The nanobody covered a patch of loops and a short strand on an SRCR domain-containing protein from Episquamata, where aromatic and aliphatic side chains lay beside acidic ones. All structures and changes in binding described here were computed, not measured.

Target sequence: MGPQKLFRWMLLIHAALLQESGIVDIVMLLNGWNRCVGRLEVYYRGIWGTVCDDYFNPINAHVACNQLACGNATKVVGWAYFGQGSGNISLDDVKCTGNEPTIWDCVHAGWFNHDCGHNEDVGVICSGNISLNIYI

Starting nanobody: DVQLVESGGGLVQPGGSLRLSCAASGDTVTNYAMGWYRQAPGKQRELVATIYGAGGIDYADSVKGRFTISRDNAKNTVYLQMNSLRPEDTAVYYCNAIAASVGKNRPDYWGQGTLVTVSS

Predicted starting complex, target first:
Amino acid sequence: MGPQKLFRWMLLIHAALLQESGIVDIVMLLNGWNRCVGRLEVYYRGIWGTVCDDYFNPINAHVACNQLACGNATKVVGWAYFGQGSGNISLDDVKCTGNEPTIWDCVHAGWFNHDCGHNEDVGVICSGNISLNIYI
Amino acid sequence: DVQLVESGGGLVQPGGSLRLSCAASGDTVTNYAMGWYRQAPGKQRELVATIYGAGGIDYADSVKGRFTISRDNAKNTVYLQMNSLRPEDTAVYYCNAIAASVGKNRPDYWGQGTLVTVSS
């Protein structure tokens, strides 16, 4: 699927919620050795931000890994293991049940509500991409 | 628990260089944010440089371009290469390890310090 088709599809899903901003909400793992490992960042309503490591647990990490199609979480790392991000810290006190389709559907402290610095940016190590295993 | 032993301090003239070493034992340095701090007489301890678990690096503004932090994982050792030394760099230098765990209650560990004196 090309980037323009993906952008239009996600726009239809979010249009009622985001007032035709054209914003695509995504999650990413950055500064790891592949797309399934790294510092957890979210792109929400045009704003990139990291996730604080306060009380971030393996259940939360499983939701993030599943959202990325990266299997299950194998490890959660804190204290900016994958380096400090910059700008906003989007989520803190995330409490997932494990069935949420996205990390921001979990209970949390509210967008951009935190008592953290970027030295507390959480990282996630996923088991890997199921589609990568299939293609090998 | 990790134990940290610094070495490499000494007396050096302004403009000179020193390399500090921090040998770690008891655990692997990549499980920690490894840092160098310094404390001059009568001053608060200040952060100099950090190397994070996956290898990201931060420096204090006062040392950027002059100091280099590095890590040798095979030797379980962190280094601070200090170039273009100035009298204001005179301090006791401490190695620090902060666990790369999640949450607010992280254990941290300190070495005993090594003295660096920069004077003519």

Numbering runs sequentially along each chain, without an antibody scheme. Every edit was to the binder, and each variant was compared with the baseline, the best design up to that point.

## D58Y

Asp58 in the binder's CDR2 hydrogen-bonded to target Gln84. Under D58Y, predicted affinity went down. No reliable pose emerged, but the bulky ring may have been unable to replace the short carboxylate as a partner for the glutamine.

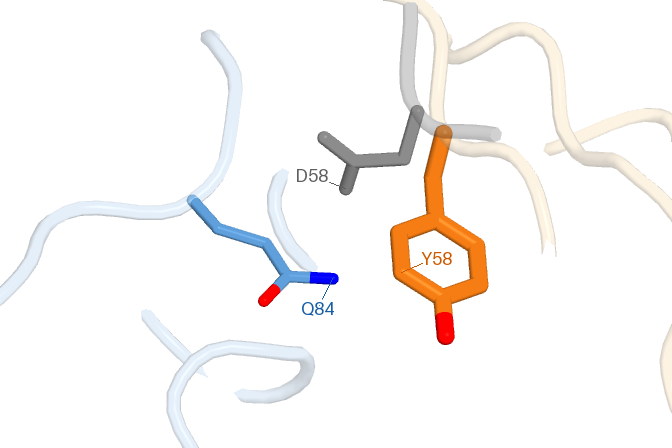
D58Y near target Gln84, with the old side chain gray, the new one orange and target residues blue. Throughout, dashed lines are the polar contacts of just the one model drawn; some don't hold up in repeat predictions, and the text doesn't count them.

## R106L

Arg106 in CDR3 formed salt bridges with target Asp53 and Glu120 and lay against Trp79. The R106L variant performed far worse than the baseline in the prediction. Its placement was uncertain, though leucine plainly had no charge to offer the two acids.

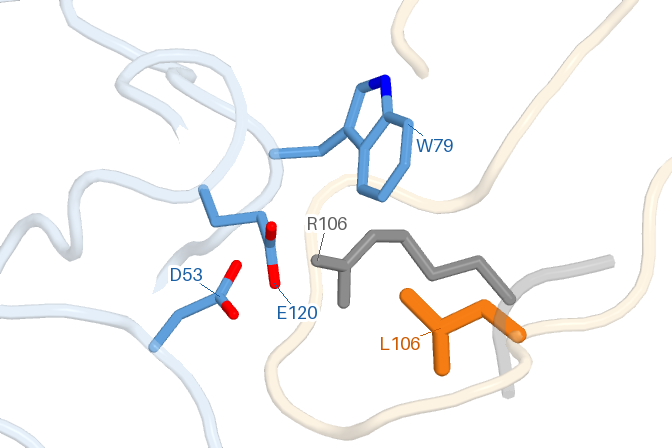
R106L with target Asp53, Trp79 and Glu120.

## V102N

Val102 in CDR3 rested against target Asp53, Val76 and Val77. Incorporating V102N sharply reduced predicted affinity. The complex could not be modelled with confidence; a polar amide probably suited the two target valines poorly.

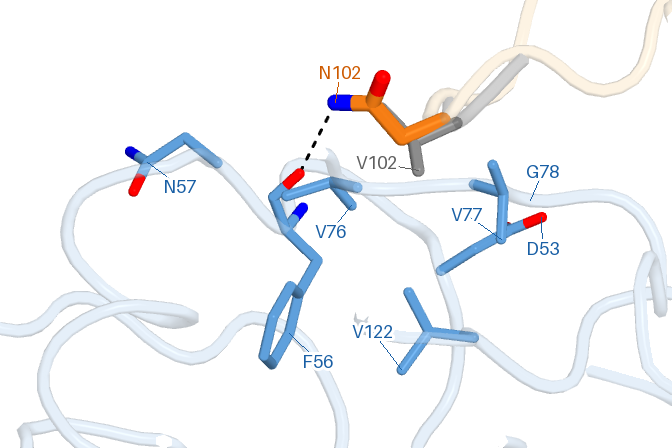
V102N with target Asp53, Val76 and Val77.

## A100N/R106W

In CDR3, Ala100 touched target Tyr81 and made a backbone hydrogen bond with Gly78, while Arg106 engaged Asp53, Glu120 and Trp79. When A100N/R106W was applied, computed binding fell steeply. No dependable pose resulted. Losing the arginine could have been enough, so the cost of Asn100 remained unknown.

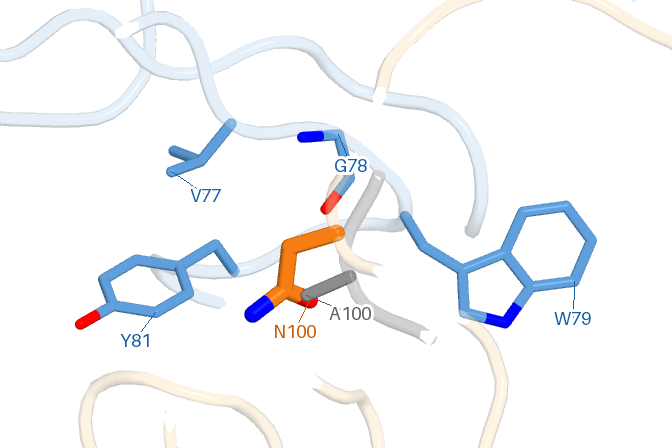
A100N, from A100N/R106W, with target Gly78, Trp79 and Tyr81.

## S101V

Ser101 in CDR3 only grazed target Asp53, Gly78 and Trp79. The predicted verdict on S101V was improved binding, and it became the baseline. Valine brushed the same residues just as lightly, so the contacts did not explain the gain. Its branched side chain may have steadied the loop.

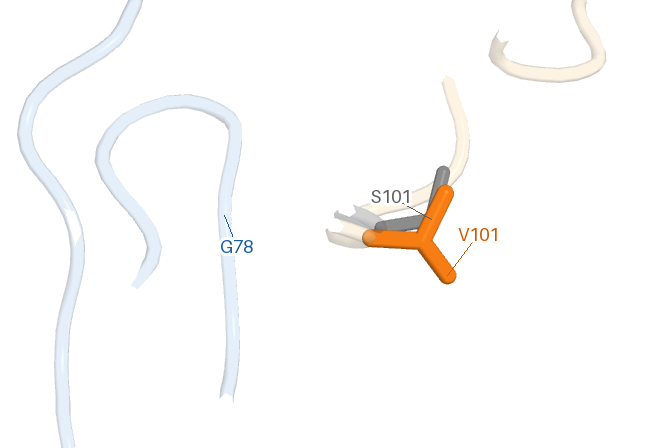
S101V beside target Gly78.

## Y52S/A100G

Tyr52 in CDR2 lay against target Ala80 and Gln84 and hydrogen-bonded to the latter, while Ala100 met Gly78 and Tyr81. Y52S/A100G was predicted to be a far weaker binder than the baseline. It had no trustworthy pose. Both edits removed packing surface, and glycine may also have loosened CDR3, but their effects could not be separated.

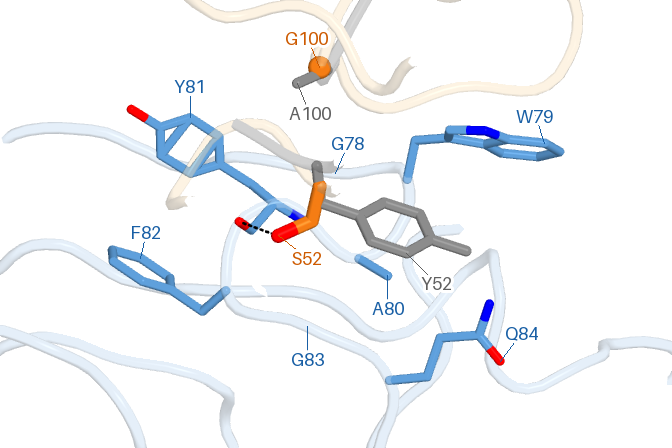
Y52S/A100G with target Gly78, Ala80, Tyr81 and Gln84.

## R106I

Arg106 still paired with target Asp53 and Glu120 alongside Trp79. Under R106I, predicted affinity dropped a long way. The pose was again uncertain. As with leucine, a hydrophobic side chain apparently could not stand in for a long, positive one.

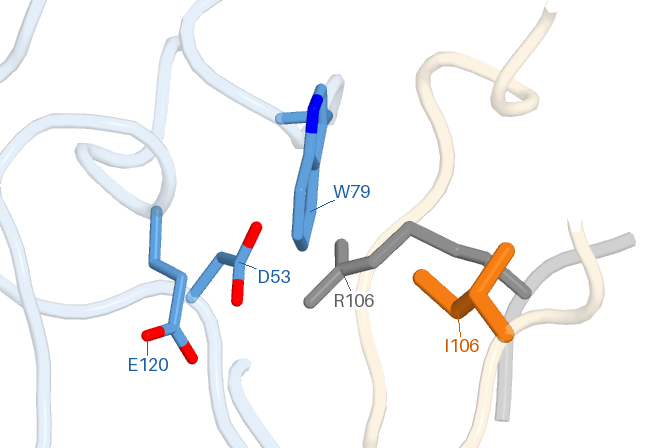
R106I with target Asp53, Trp79 and Glu120.

## G56S/V102P

Gly56 in CDR2 had no steady target contact, and Val102 sat against target Asp53 and Val76. The G56S/V102P variant outperformed the baseline in the prediction, and both edits were kept. Ser56 lightly touched target Asn31 and Gly83, and Pro102 met Asp53, Val76 and Val77, although binder Arg106 lost its bridge to Glu120. Proline may have stiffened the loop while preserving nonpolar contact, but neither edit was tested alone.

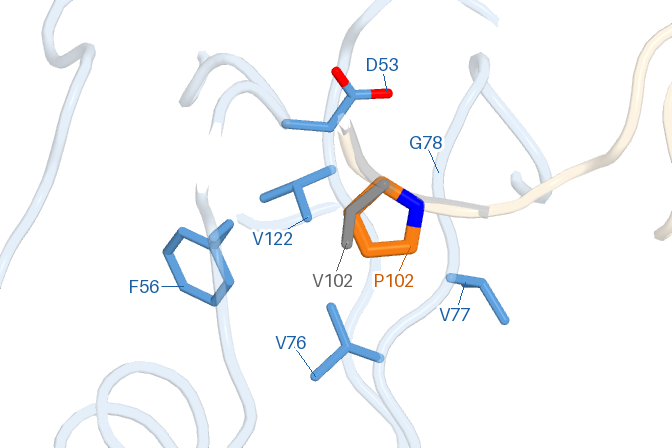
V102P, from G56S/V102P, with target Asp53, Val76 and Val77.

## G103R/D108E

In CDR3, Gly103 made a backbone hydrogen bond with target Asp53, and Asp108 had no lasting target contact. Incorporating G103R/D108E boosted predicted affinity, and the pair joined the baseline. Arg103 only skimmed Asp53 and Glu108 stayed out of contact, but binder Arg106 regained its bridge to Glu120. That bridge, or extra positive charge near an acidic loop, may have helped; neither edit could be credited alone.

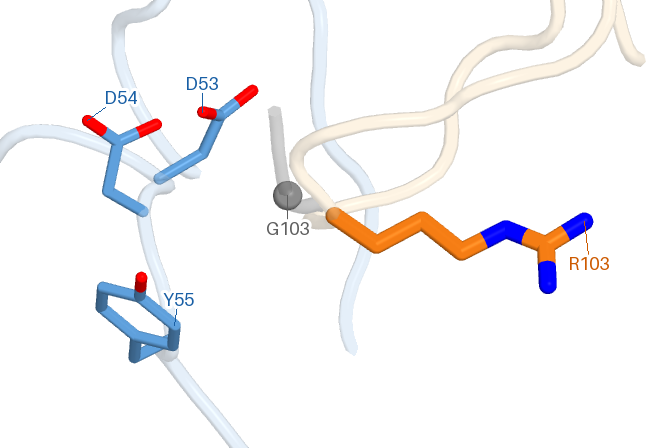
G103R, from G103R/D108E, with target Asp53, Asp54 and Tyr55.

## A100M/V101D

Ala100 met target Gly78 and Tyr81, and Val101 lightly touched Asp53, Gly78 and Trp79. With A100M/V101D applied, computed binding went down sharply. The variant could not be placed reliably. Methionine may have crowded a tight spot, or the new aspartate may have repelled target Asp53.

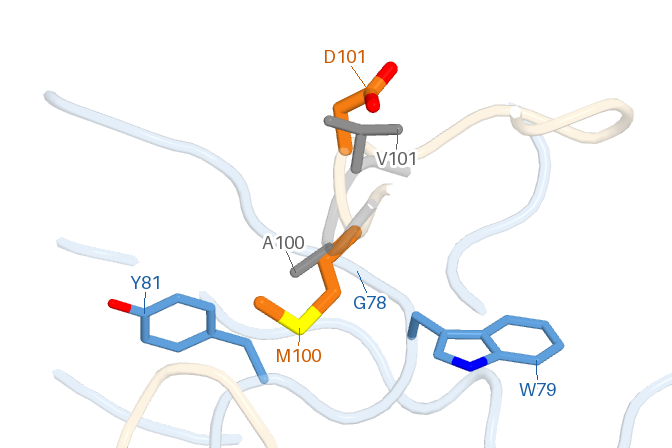
A100M/V101D with target Gly78, Trp79 and Tyr81.

## V101I/P102V

Val101 grazed target Asp53, Gly78 and Trp79, while Pro102 rested on Asp53 and Val76. The predicted verdict on V101I/P102V was greatly reduced binding. Both new residues kept the same partners, leaving the drop unexplained by contacts. Lost proline rigidity or the extra bulk of isoleucine might have been responsible.

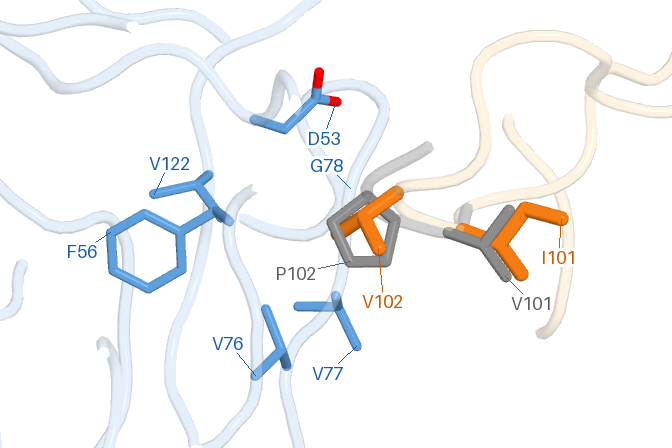
V101I/P102V with target Asp53, Val76 and Gly78.

## Y52E/P102L

Tyr52 contacted target Ala80 and Gln84, and Pro102 contacted Asp53 and Val76. Y52E/P102L was modelled as a much weaker binder than the baseline. No credible pose was found. Trading an aromatic ring for a charge could have hurt, as could putting a larger, more flexible residue in place of proline.

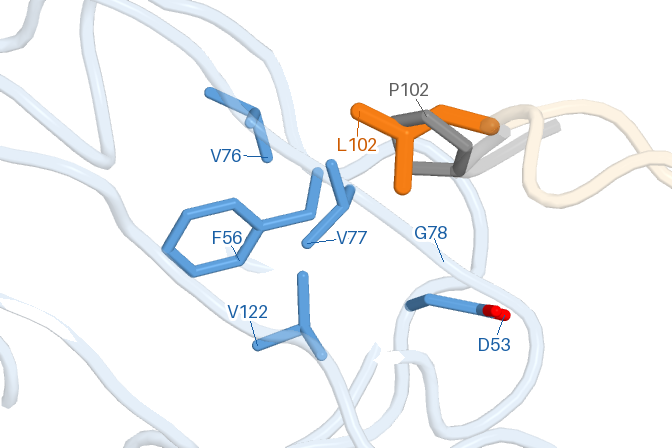
P102L, from Y52E/P102L, with target Asp53, Val76 and Val77.

## P102V/E108Y

Pro102 lay against target Asp53 and Val76, while Glu108 had no steady partner on the target. Under P102V/E108Y, predicted affinity fell markedly. Val102 kept only Val76, Tyr108 made no steady contact, and binder Lys104 gained contact with target Tyr55. This second large drop involving P102V pointed to proline's importance, although a companion edit was present both times.

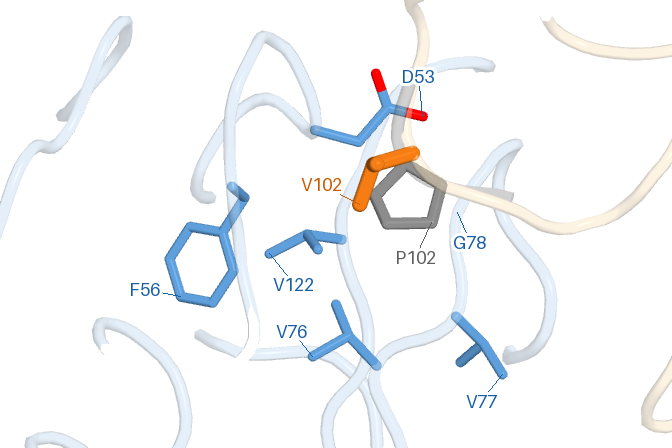
P102V, from P102V/E108Y, with target Asp53 and Val76.

## G53E

Binder Gly53 in CDR2 made only glancing contact with target Tyr81. The G53E variant performed far below the baseline in the prediction. Glu53 pressed against Tyr81, and binder Arg106 lost its bridge to Glu120. A long, negative side chain may have been unwelcome beside that ring, despite the added contact.

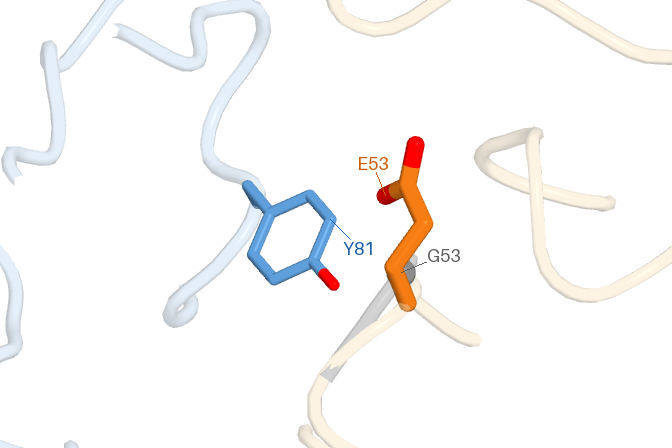
G53E beside target Tyr81.

## G53A/S56P

Binder Gly53 grazed target Tyr81, and Ser56 by now hydrogen-bonded to target Asn31. Incorporating G53A/S56P left predicted affinity about the same, and the baseline stood. Ala53 touched Tyr81, Pro56 exchanged the hydrogen bond for contact with Phe82 and Gly83, and the bridge from binder Arg106 to Glu120 was lost. New packing may have offset the polar losses. Losing that bridge therefore seemed too little to explain the G53E result.

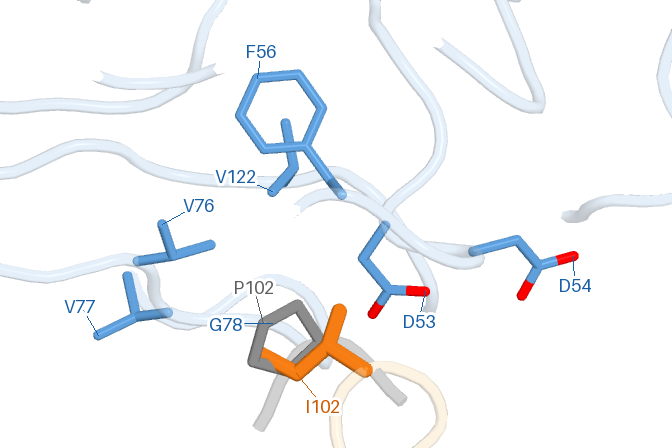
P102I, from I98P/P102I, with target Asp53, Val76 and Val77.

Correction on order: the variant I98P/P102I, described next, was tried before G53A/S56P, against the same baseline.

## I98P/P102I

In CDR3, Ile98 lay against target Trp79, and Pro102 against Asp53 and Val76. When I98P/P102I was applied, computed binding dropped steeply. The pose was unresolved. Proline at 98 may have distorted the loop or weakened contact with the tryptophan, and the proline at 102 was lost as well.

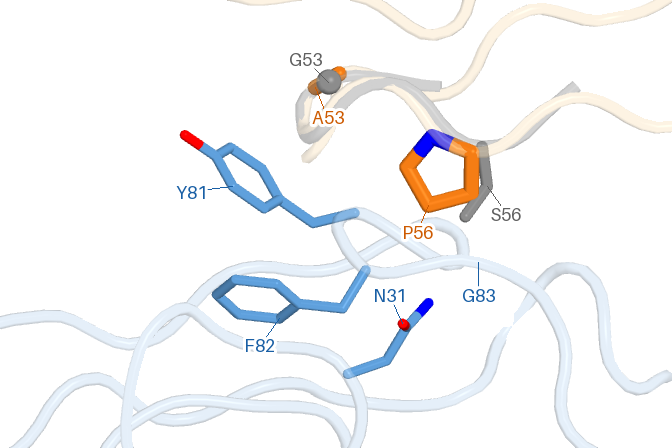
G53A/S56P, the preceding variant, with target Asn31, Tyr81, Phe82 and Gly83.

## Y52F

Tyr52 lay against target Ala80 and Gln84 and hydrogen-bonded to Gln84. The predicted verdict on Y52F was essentially unchanged binding, so tyrosine stayed. Phe52 kept both packing partners without the hydrogen bond, and binder Ser56 lost its bond to Asn31. The ring apparently mattered more than its hydroxyl.

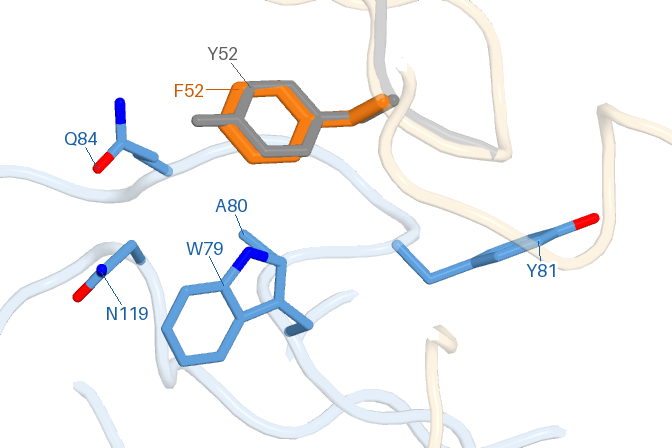
Y52F with target Ala80 and Gln84.

## The resulting design

The best design carried G56S/S101V/V102P/G103R/D108E. It was predicted to bind far better than the starting nanobody, and its interface was modelled with confidence.

Final sequence: DVQLVESGGGLVQPGGSLRLSCAASGDTVTNYAMGWYRQAPGKQRELVATIYGAGSIDYADSVKGRFTISRDNAKNTVYLQMNSLRPEDTAVYYCNAIAAVPRKNRPEYWGQGTLVTVSS

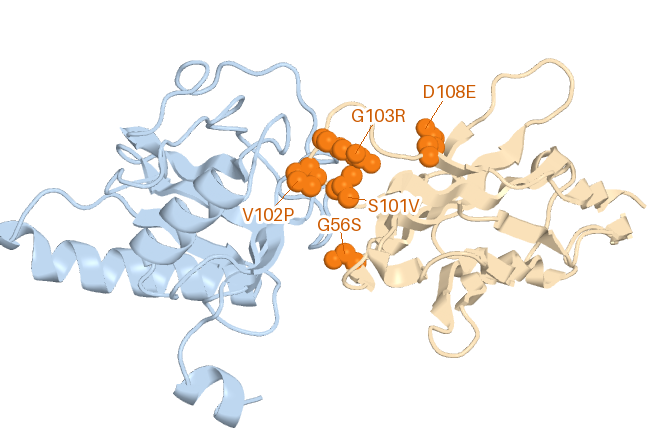
The final complex, with the target pale blue, the binder pale orange and side chains that differ from the start as orange spheres.

## What the predictions favored

In CDR3, the predictions favored Arg106 facing target Asp53, Glu120 and Trp79, with no support for hydrophobic replacements. Position 102 suited a compact nonpolar residue against target Val76, with proline looking best and asparagine poor. Valine was preferred to serine at 101. Ile98 against target Trp79 and Ala100 against Gly78 and Tyr81 seemed worth keeping, although they were only changed in pairs. Arg103 and Glu108 were favored together.

In CDR2, the predictions favored an aromatic ring at 52 against target Ala80 and Gln84, and aspartate over tyrosine at 58 as a hydrogen-bond partner for Gln84. Position 53 did best kept small, avoiding glutamate, and 56 accepted serine or, alongside Ala53, proline. Binder Ala54, never edited, held a backbone hydrogen bond with target Tyr81 and touched Phe82.